Biochemist: The target is an HPr domain-containing protein from Fusibacter, possibly just one domain of it: MKFTINDAYGIHARVATQIVNLVDLYSGALILVVNGKRASGSSIIGLMQLETRKGDIVSLEYLKPMKNQFEFEKLLSKIIEG

The starting antibody Fv, with its heavy chain (HC) and light chain (LC) each numbered sequentially, is: VH: EVKLEESGGGLVQPGGSMKLSCAASGFNFGNQDMDWVRQSPEKGLEWVAEIYSKLRNYAIHYAESVKGRFTVSRDDSKSSVYLQMNSLRAEDTGIYYCSGKALTYWGQGTLVTVSA VL: QVVLTQSPGIMSASPGEKVTITCSASSSVYNMYWFQQKPGTSPKLWIYSTSNLVSGVPARFRGSGSGTSYSLTISRMEAEDAATYYCQQDDGLPETFGGGTKLEIK

Structural biologist: All structures and effects here are computed, by comparing predicted interfaces, and none is measured.

Biochemist: What would you expect from HC Y52V, in CDR-H2?

Structural biologist: Roughly unchanged predicted binding, so the starting design remains our reference, the best so far. It has no reliable pose, and the mutant's valine finds no consistent contact, so we learn little about this position.

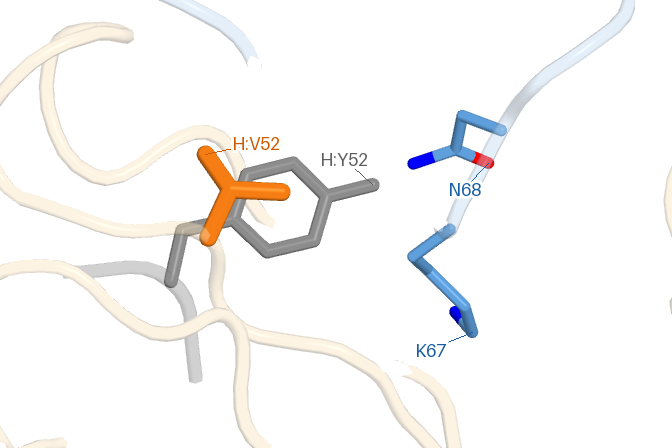
HC Y52V near target K67 and N68, with the old side chain gray, the new one orange and target residues blue. In every panel, a dashed line is a polar contact in that particular model; the text counts only contacts that most of the models share.

Biochemist: True or false: HC N31K, in CDR-H1, is predicted to bind less tightly than the reference.

Structural biologist: False; it is predicted to bind more tightly, and becomes the reference. The binder now settles into a pose, with a hydrogen bond from the backbone of HC K31 to target S27. Asparagine has the same backbone, so that bond alone doesn't explain why lysine helps.

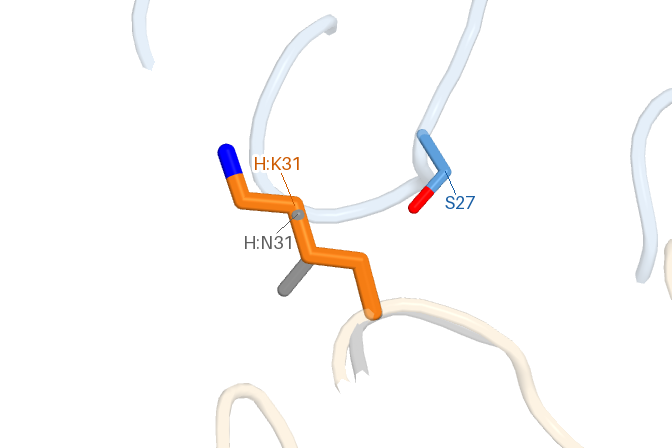
HC N31K beside target S27.

Biochemist: In which direction does HC L55R, in CDR-H2, push binding?

Structural biologist: Nowhere much, by prediction, so leucine stays. It only grazes target D24 and L25. Arginine rests against both, forms a salt bridge with D24 and hydrogen-bonds to its backbone. The cost of desolvating and immobilizing a long, charged side chain may cancel those gains.

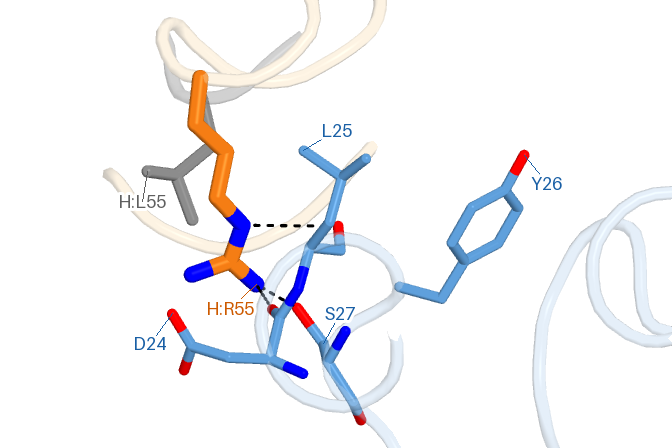
HC L55R with target D24, L25, Y26 and S27.

Biochemist: Is HC R56T, next door, a favourable mutation?

Structural biologist: No, the prediction is strongly unfavourable, and we keep arginine. It lies against target L25 and Y26, hydrogen-bonds to N68 and pairs with the charge of E71. With threonine, the complex has no dependable pose. A short, neutral side chain presumably cannot span those partners.

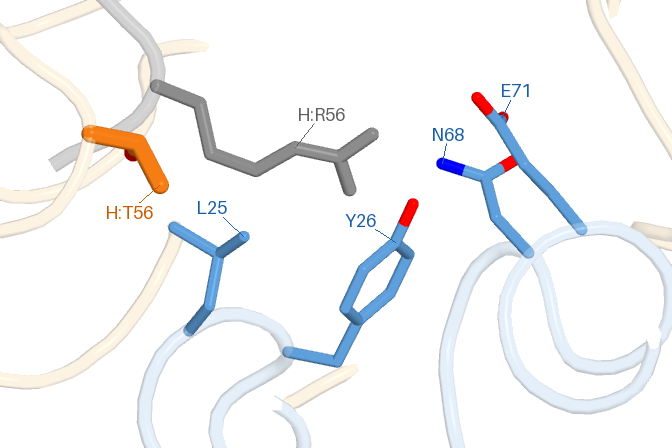
HC R56T with target L25, Y26, N68 and E71.

Biochemist: What should we expect from HC R56Y?

Structural biologist: Expect much weaker binding, so the reference stands. Arginine's contacts again give way to an uncertain pose. Tyrosine is large and can hydrogen-bond, so bulk seems insufficient; the site probably suits a flexible chain with a positive, hydrogen-donating tip.

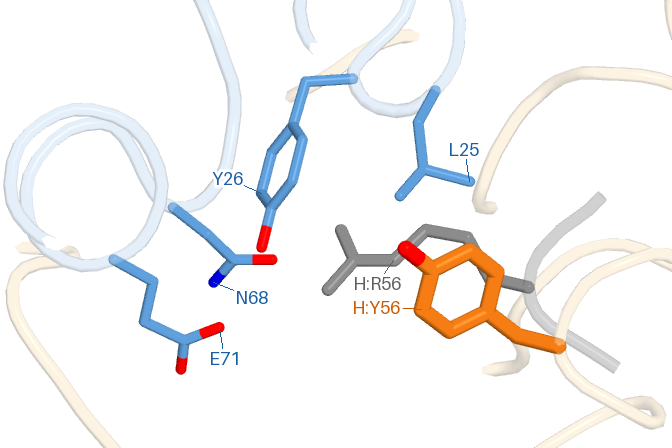
HC R56Y laid onto the earlier design's pose, with target L25, Y26, N68 and E71.

Biochemist: True or false: LC S49Y, in CDR-L2, weakens predicted binding.

Structural biologist: True, and by a lot, so serine stays. Its hydroxyl hydrogen-bonds to target Q69, whereas the mutant cannot be placed with confidence. Tyrosine carries its hydroxyl much farther out, on a ring that may not fit here.

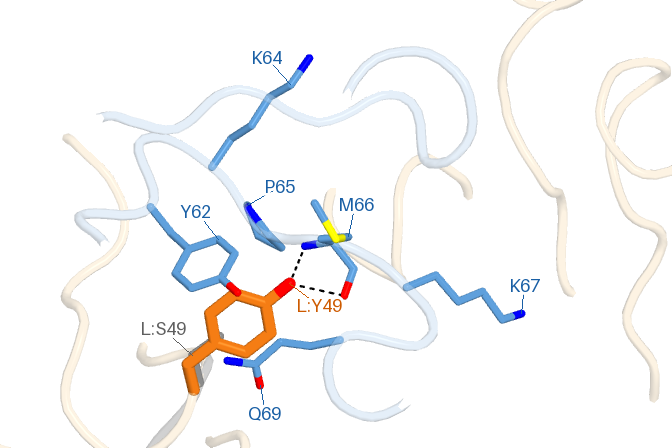
LC S49Y with target Y62, K64, P65, M66, K67 and Q69.

Biochemist: Which way does LC Y30M, in CDR-L1, move binding?

Structural biologist: Sharply downward in the prediction, so we keep tyrosine. It sits against target M1, F70 and E73 and hydrogen-bonds to E73. Methionine leaves no well-defined pose. It is hydrophobic too, but lacks the flat ring and hydroxyl that this partly polar patch appears to prefer.

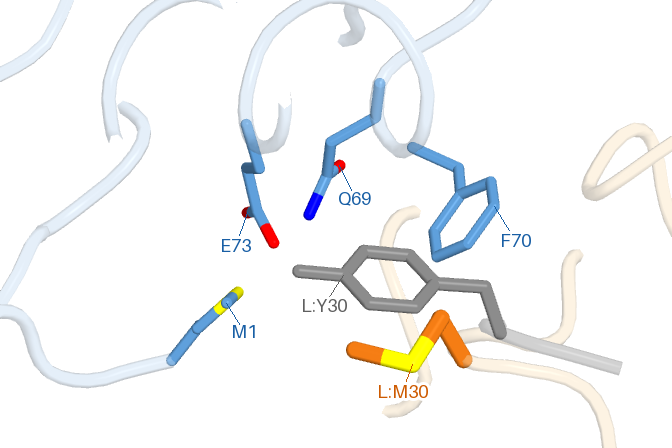
LC Y30M with target M1, Q69, F70 and E73.

Biochemist: Is HC K101G, in CDR-H3, favourable?

Structural biologist: Yes, strongly so by prediction, and it becomes the reference. The lysine presses against target K64, positive against positive. Glycine makes no steady contact, so the gain probably comes from relieving repulsion or crowding. Elsewhere, HC K31 gains a salt bridge with target D24 and LC Y30 reaches target Q69, while HC A102 leaves target M66.

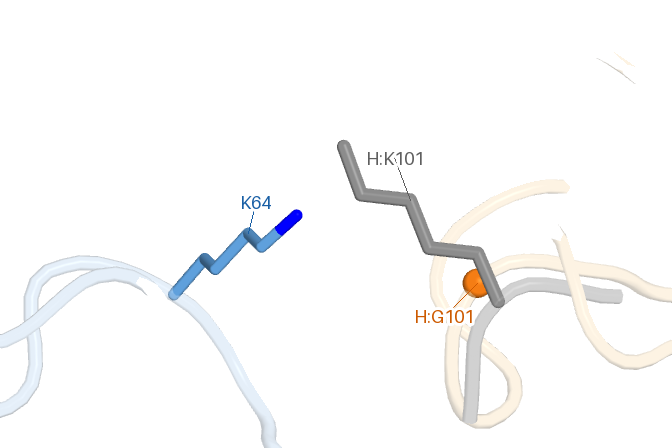
HC K101G beside target K64.

Biochemist: What would you expect from HC R56A on this background?

Structural biologist: Weaker binding, likely, so arginine stays. Alanine just brushes target L25, giving up the contacts with Y26, N68 and E71, which again suggests that reach and polarity matter. LC Y30 also loses target Q69. A new salt bridge from HC D33 to target K67, and HC A102's return to target M66, don't make up the difference.

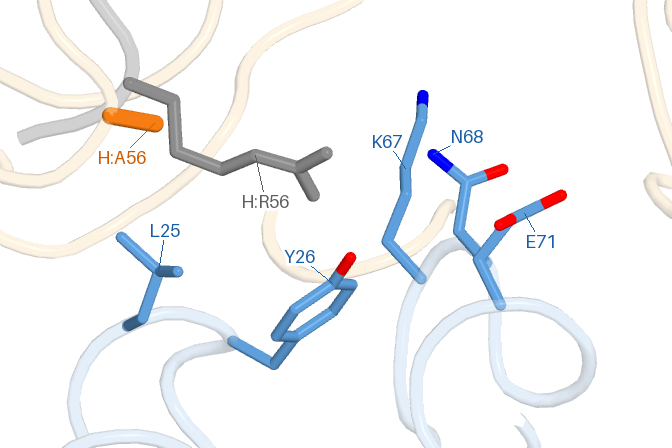
HC R56A with target L25, Y26, K67, N68 and E71.

Biochemist: True or false: HC K31H is predicted to bind less tightly than the reference.

Structural biologist: False; the predictions are about equal, and we retain lysine. Histidine preserves the backbone hydrogen bond to target S27 but drops the salt bridge with D24, while HC A102 picks up target M66. That salt bridge therefore looks dispensable.

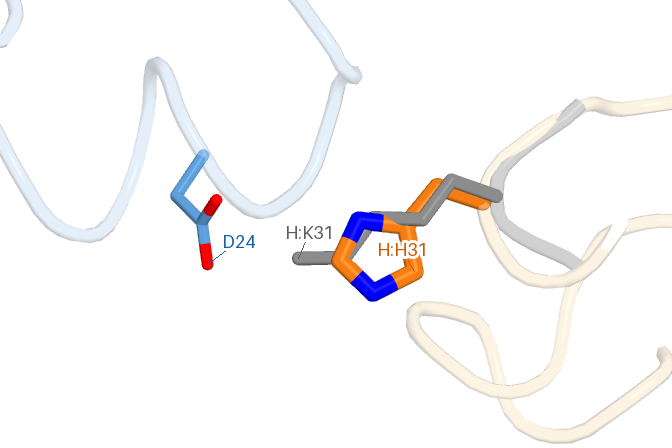
HC K31H beside target D24.

Biochemist: Where does LC N52K, in CDR-L2, take binding?

Structural biologist: Predicted binding stays put, as does the reference. Asparagine and lysine both merely skim target Y62, so the position seems peripheral. Elsewhere, HC A102 gains target M66 and LC Y30 loses target Q69.

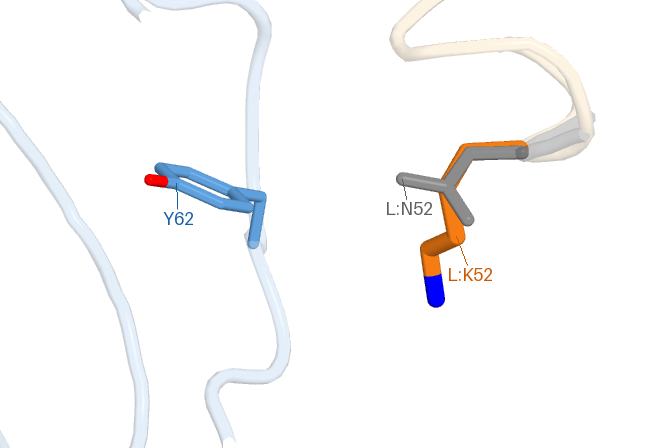
LC N52K beside target Y62.

Biochemist: Is HC D33F, in CDR-H1, a favourable mutation?

Structural biologist: Yes, it is predicted to be, and we carry it forward. Aspartate only leans on target K67, with no salt bridge in the reference. Phenylalanine covers Y26 and S27 as well, plausibly burying more surface against the tyrosine ring and the lysine's hydrocarbon stem.

Its neighbours adjust. HC R56 trades target Y26 and E71 for a hydrogen bond to the L25 backbone, so its salt bridge is apparently not essential. HC L55 settles against target D24 and HC A102 against target M66, while LC Y30 loses target Q69.

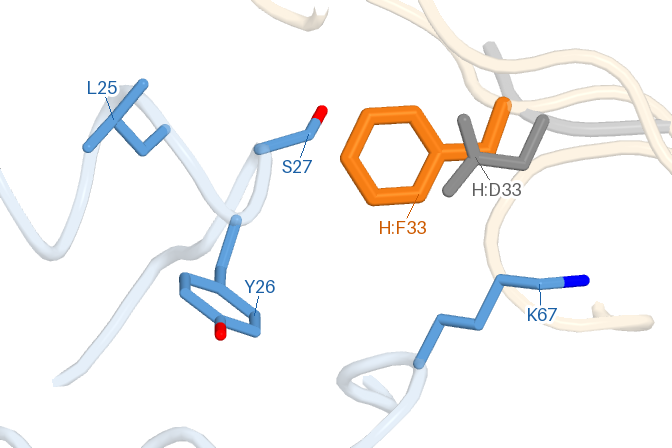
HC D33F with target L25, Y26, S27 and K67.

Biochemist: What would you expect from HC Y52V in the present reference?

Structural biologist: Much weaker predicted binding, so tyrosine stays. It now lies along target K67 and hydrogen-bonds to N68, and valine sustains neither contact. HC F33 also loses target Y26 and S27, and HC E50 stops nestling against target K67, although HC R56 recovers target Y26 and E71. The same mutation probably looked harmless earlier because there was no settled interface to damage.

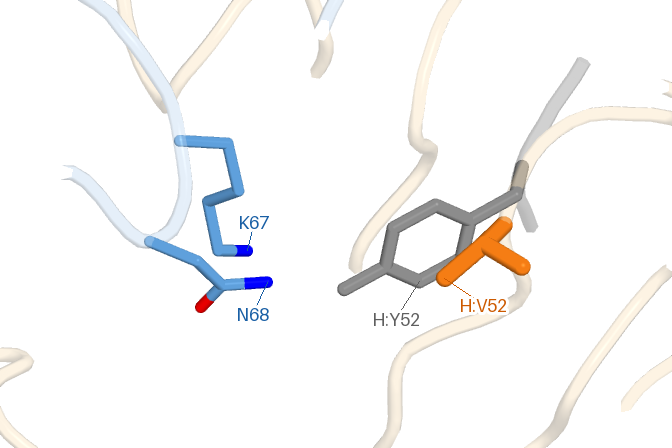
HC Y52V with target K67 and N68.

Biochemist: True or false: HC G101K lowers predicted affinity.

Structural biologist: True, and greatly, so we keep glycine. It barely grazes target P65, whereas lysine again puts a positive charge against K64. The reversal supports the idea of repulsion, though it cannot separate charge from size.

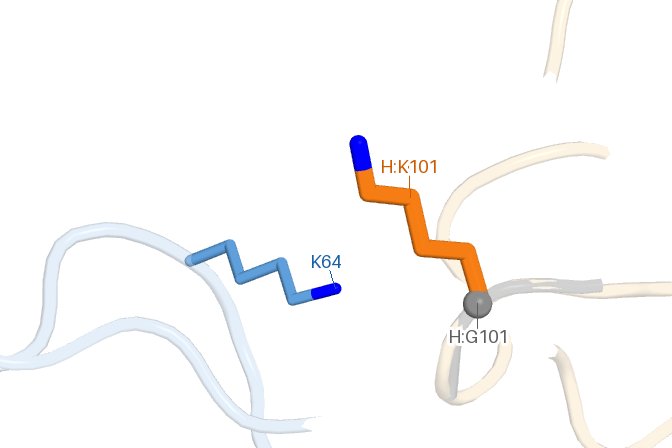
HC G101K beside target K64.

Biochemist: In which direction does LC D90N, in CDR-L3, push binding?

Structural biologist: Upward, by prediction, making it the reference. Both side chains only skirt target M66, K67 and N68, so their own contacts don't explain the gain. The effect may be indirect: HC Q32 gains a hydrogen bond to target K64, LC N31 gains one to target Q69, and LC Y30 rests on Q69 again. Meanwhile, HC E50 packs less against target K67, and HC A102 leaves target M66.

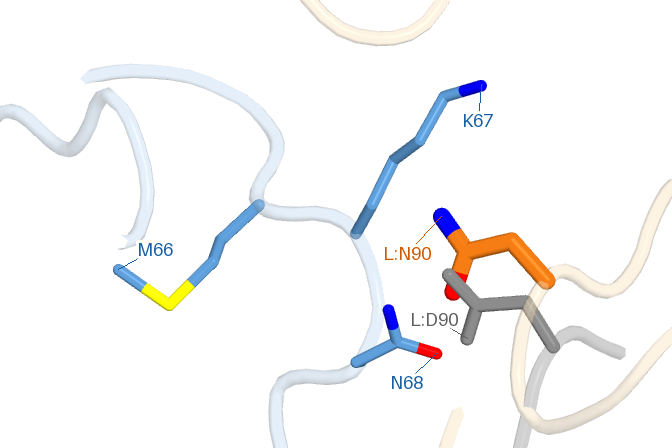
LC D90N with target M66, K67 and N68.

Biochemist: Which design comes out best overall?

Structural biologist: That one, carrying HC N31K, HC D33F, HC K101G and LC D90N. It has a confidently modelled interface and is predicted to bind far better than the start.

Its sequence is: VH: EVKLEESGGGLVQPGGSMKLSCAASGFNFGKQFMDWVRQSPEKGLEWVAEIYSKLRNYAIHYAESVKGRFTVSRDDSKSSVYLQMNSLRAEDTGIYYCSGGALTYWGQGTLVTVSA VL: QVVLTQSPGIMSASPGEKVTITCSASSSVYNMYWFQQKPGTSPKLWIYSTSNLVSGVPARFRGSGSGTSYSLTISRMEAEDAATYYCQQNDGLPETFGGGTKLEIK

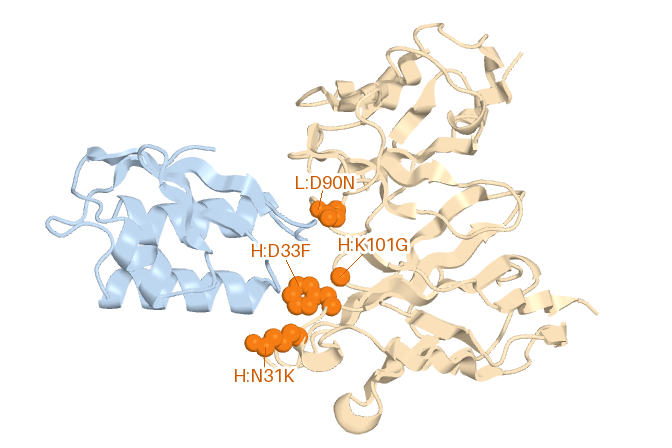
The whole final complex, with the target pale blue, the binder pale orange and side chains that differ from the start as orange spheres.

Biochemist: So what does this target want from a binder?

Structural biologist: The predictions favour a close fit around the target's L63–N68 loop and the flanking D24–S27 and Q69–E73 stretches. Target K67 takes salt bridges from HC D35, HC E50 and LC E95. Target P65 is surrounded by HC A102 and LC Y33, L45 and Y48, and LC Y48 also hydrogen-bonds to the backbone of target Y62 and L63. Those positions were never varied, so their roles rest on the modelled structure alone.

The mutants point to phenylalanine at HC 33 against target Y26 and K67, and to tyrosines at HC 52 and LC 30, whose rings carry hydrogen-bonding groups toward target N68 and E73. They also favour arginine at HC 56 beside target L25, a small hydroxyl at LC 49 for target Q69, glycine at HC 101 and a neutral amide at LC 90. Lysine and histidine do about equally well at HC 31.

The predictions warn against placing lysine next to target K64, putting a bulky ring at LC 49, or replacing HC R56, HC Y52 or LC Y30. Adding positive charge at HC 55 or LC 52 brings no predicted gain, even where it creates a salt bridge.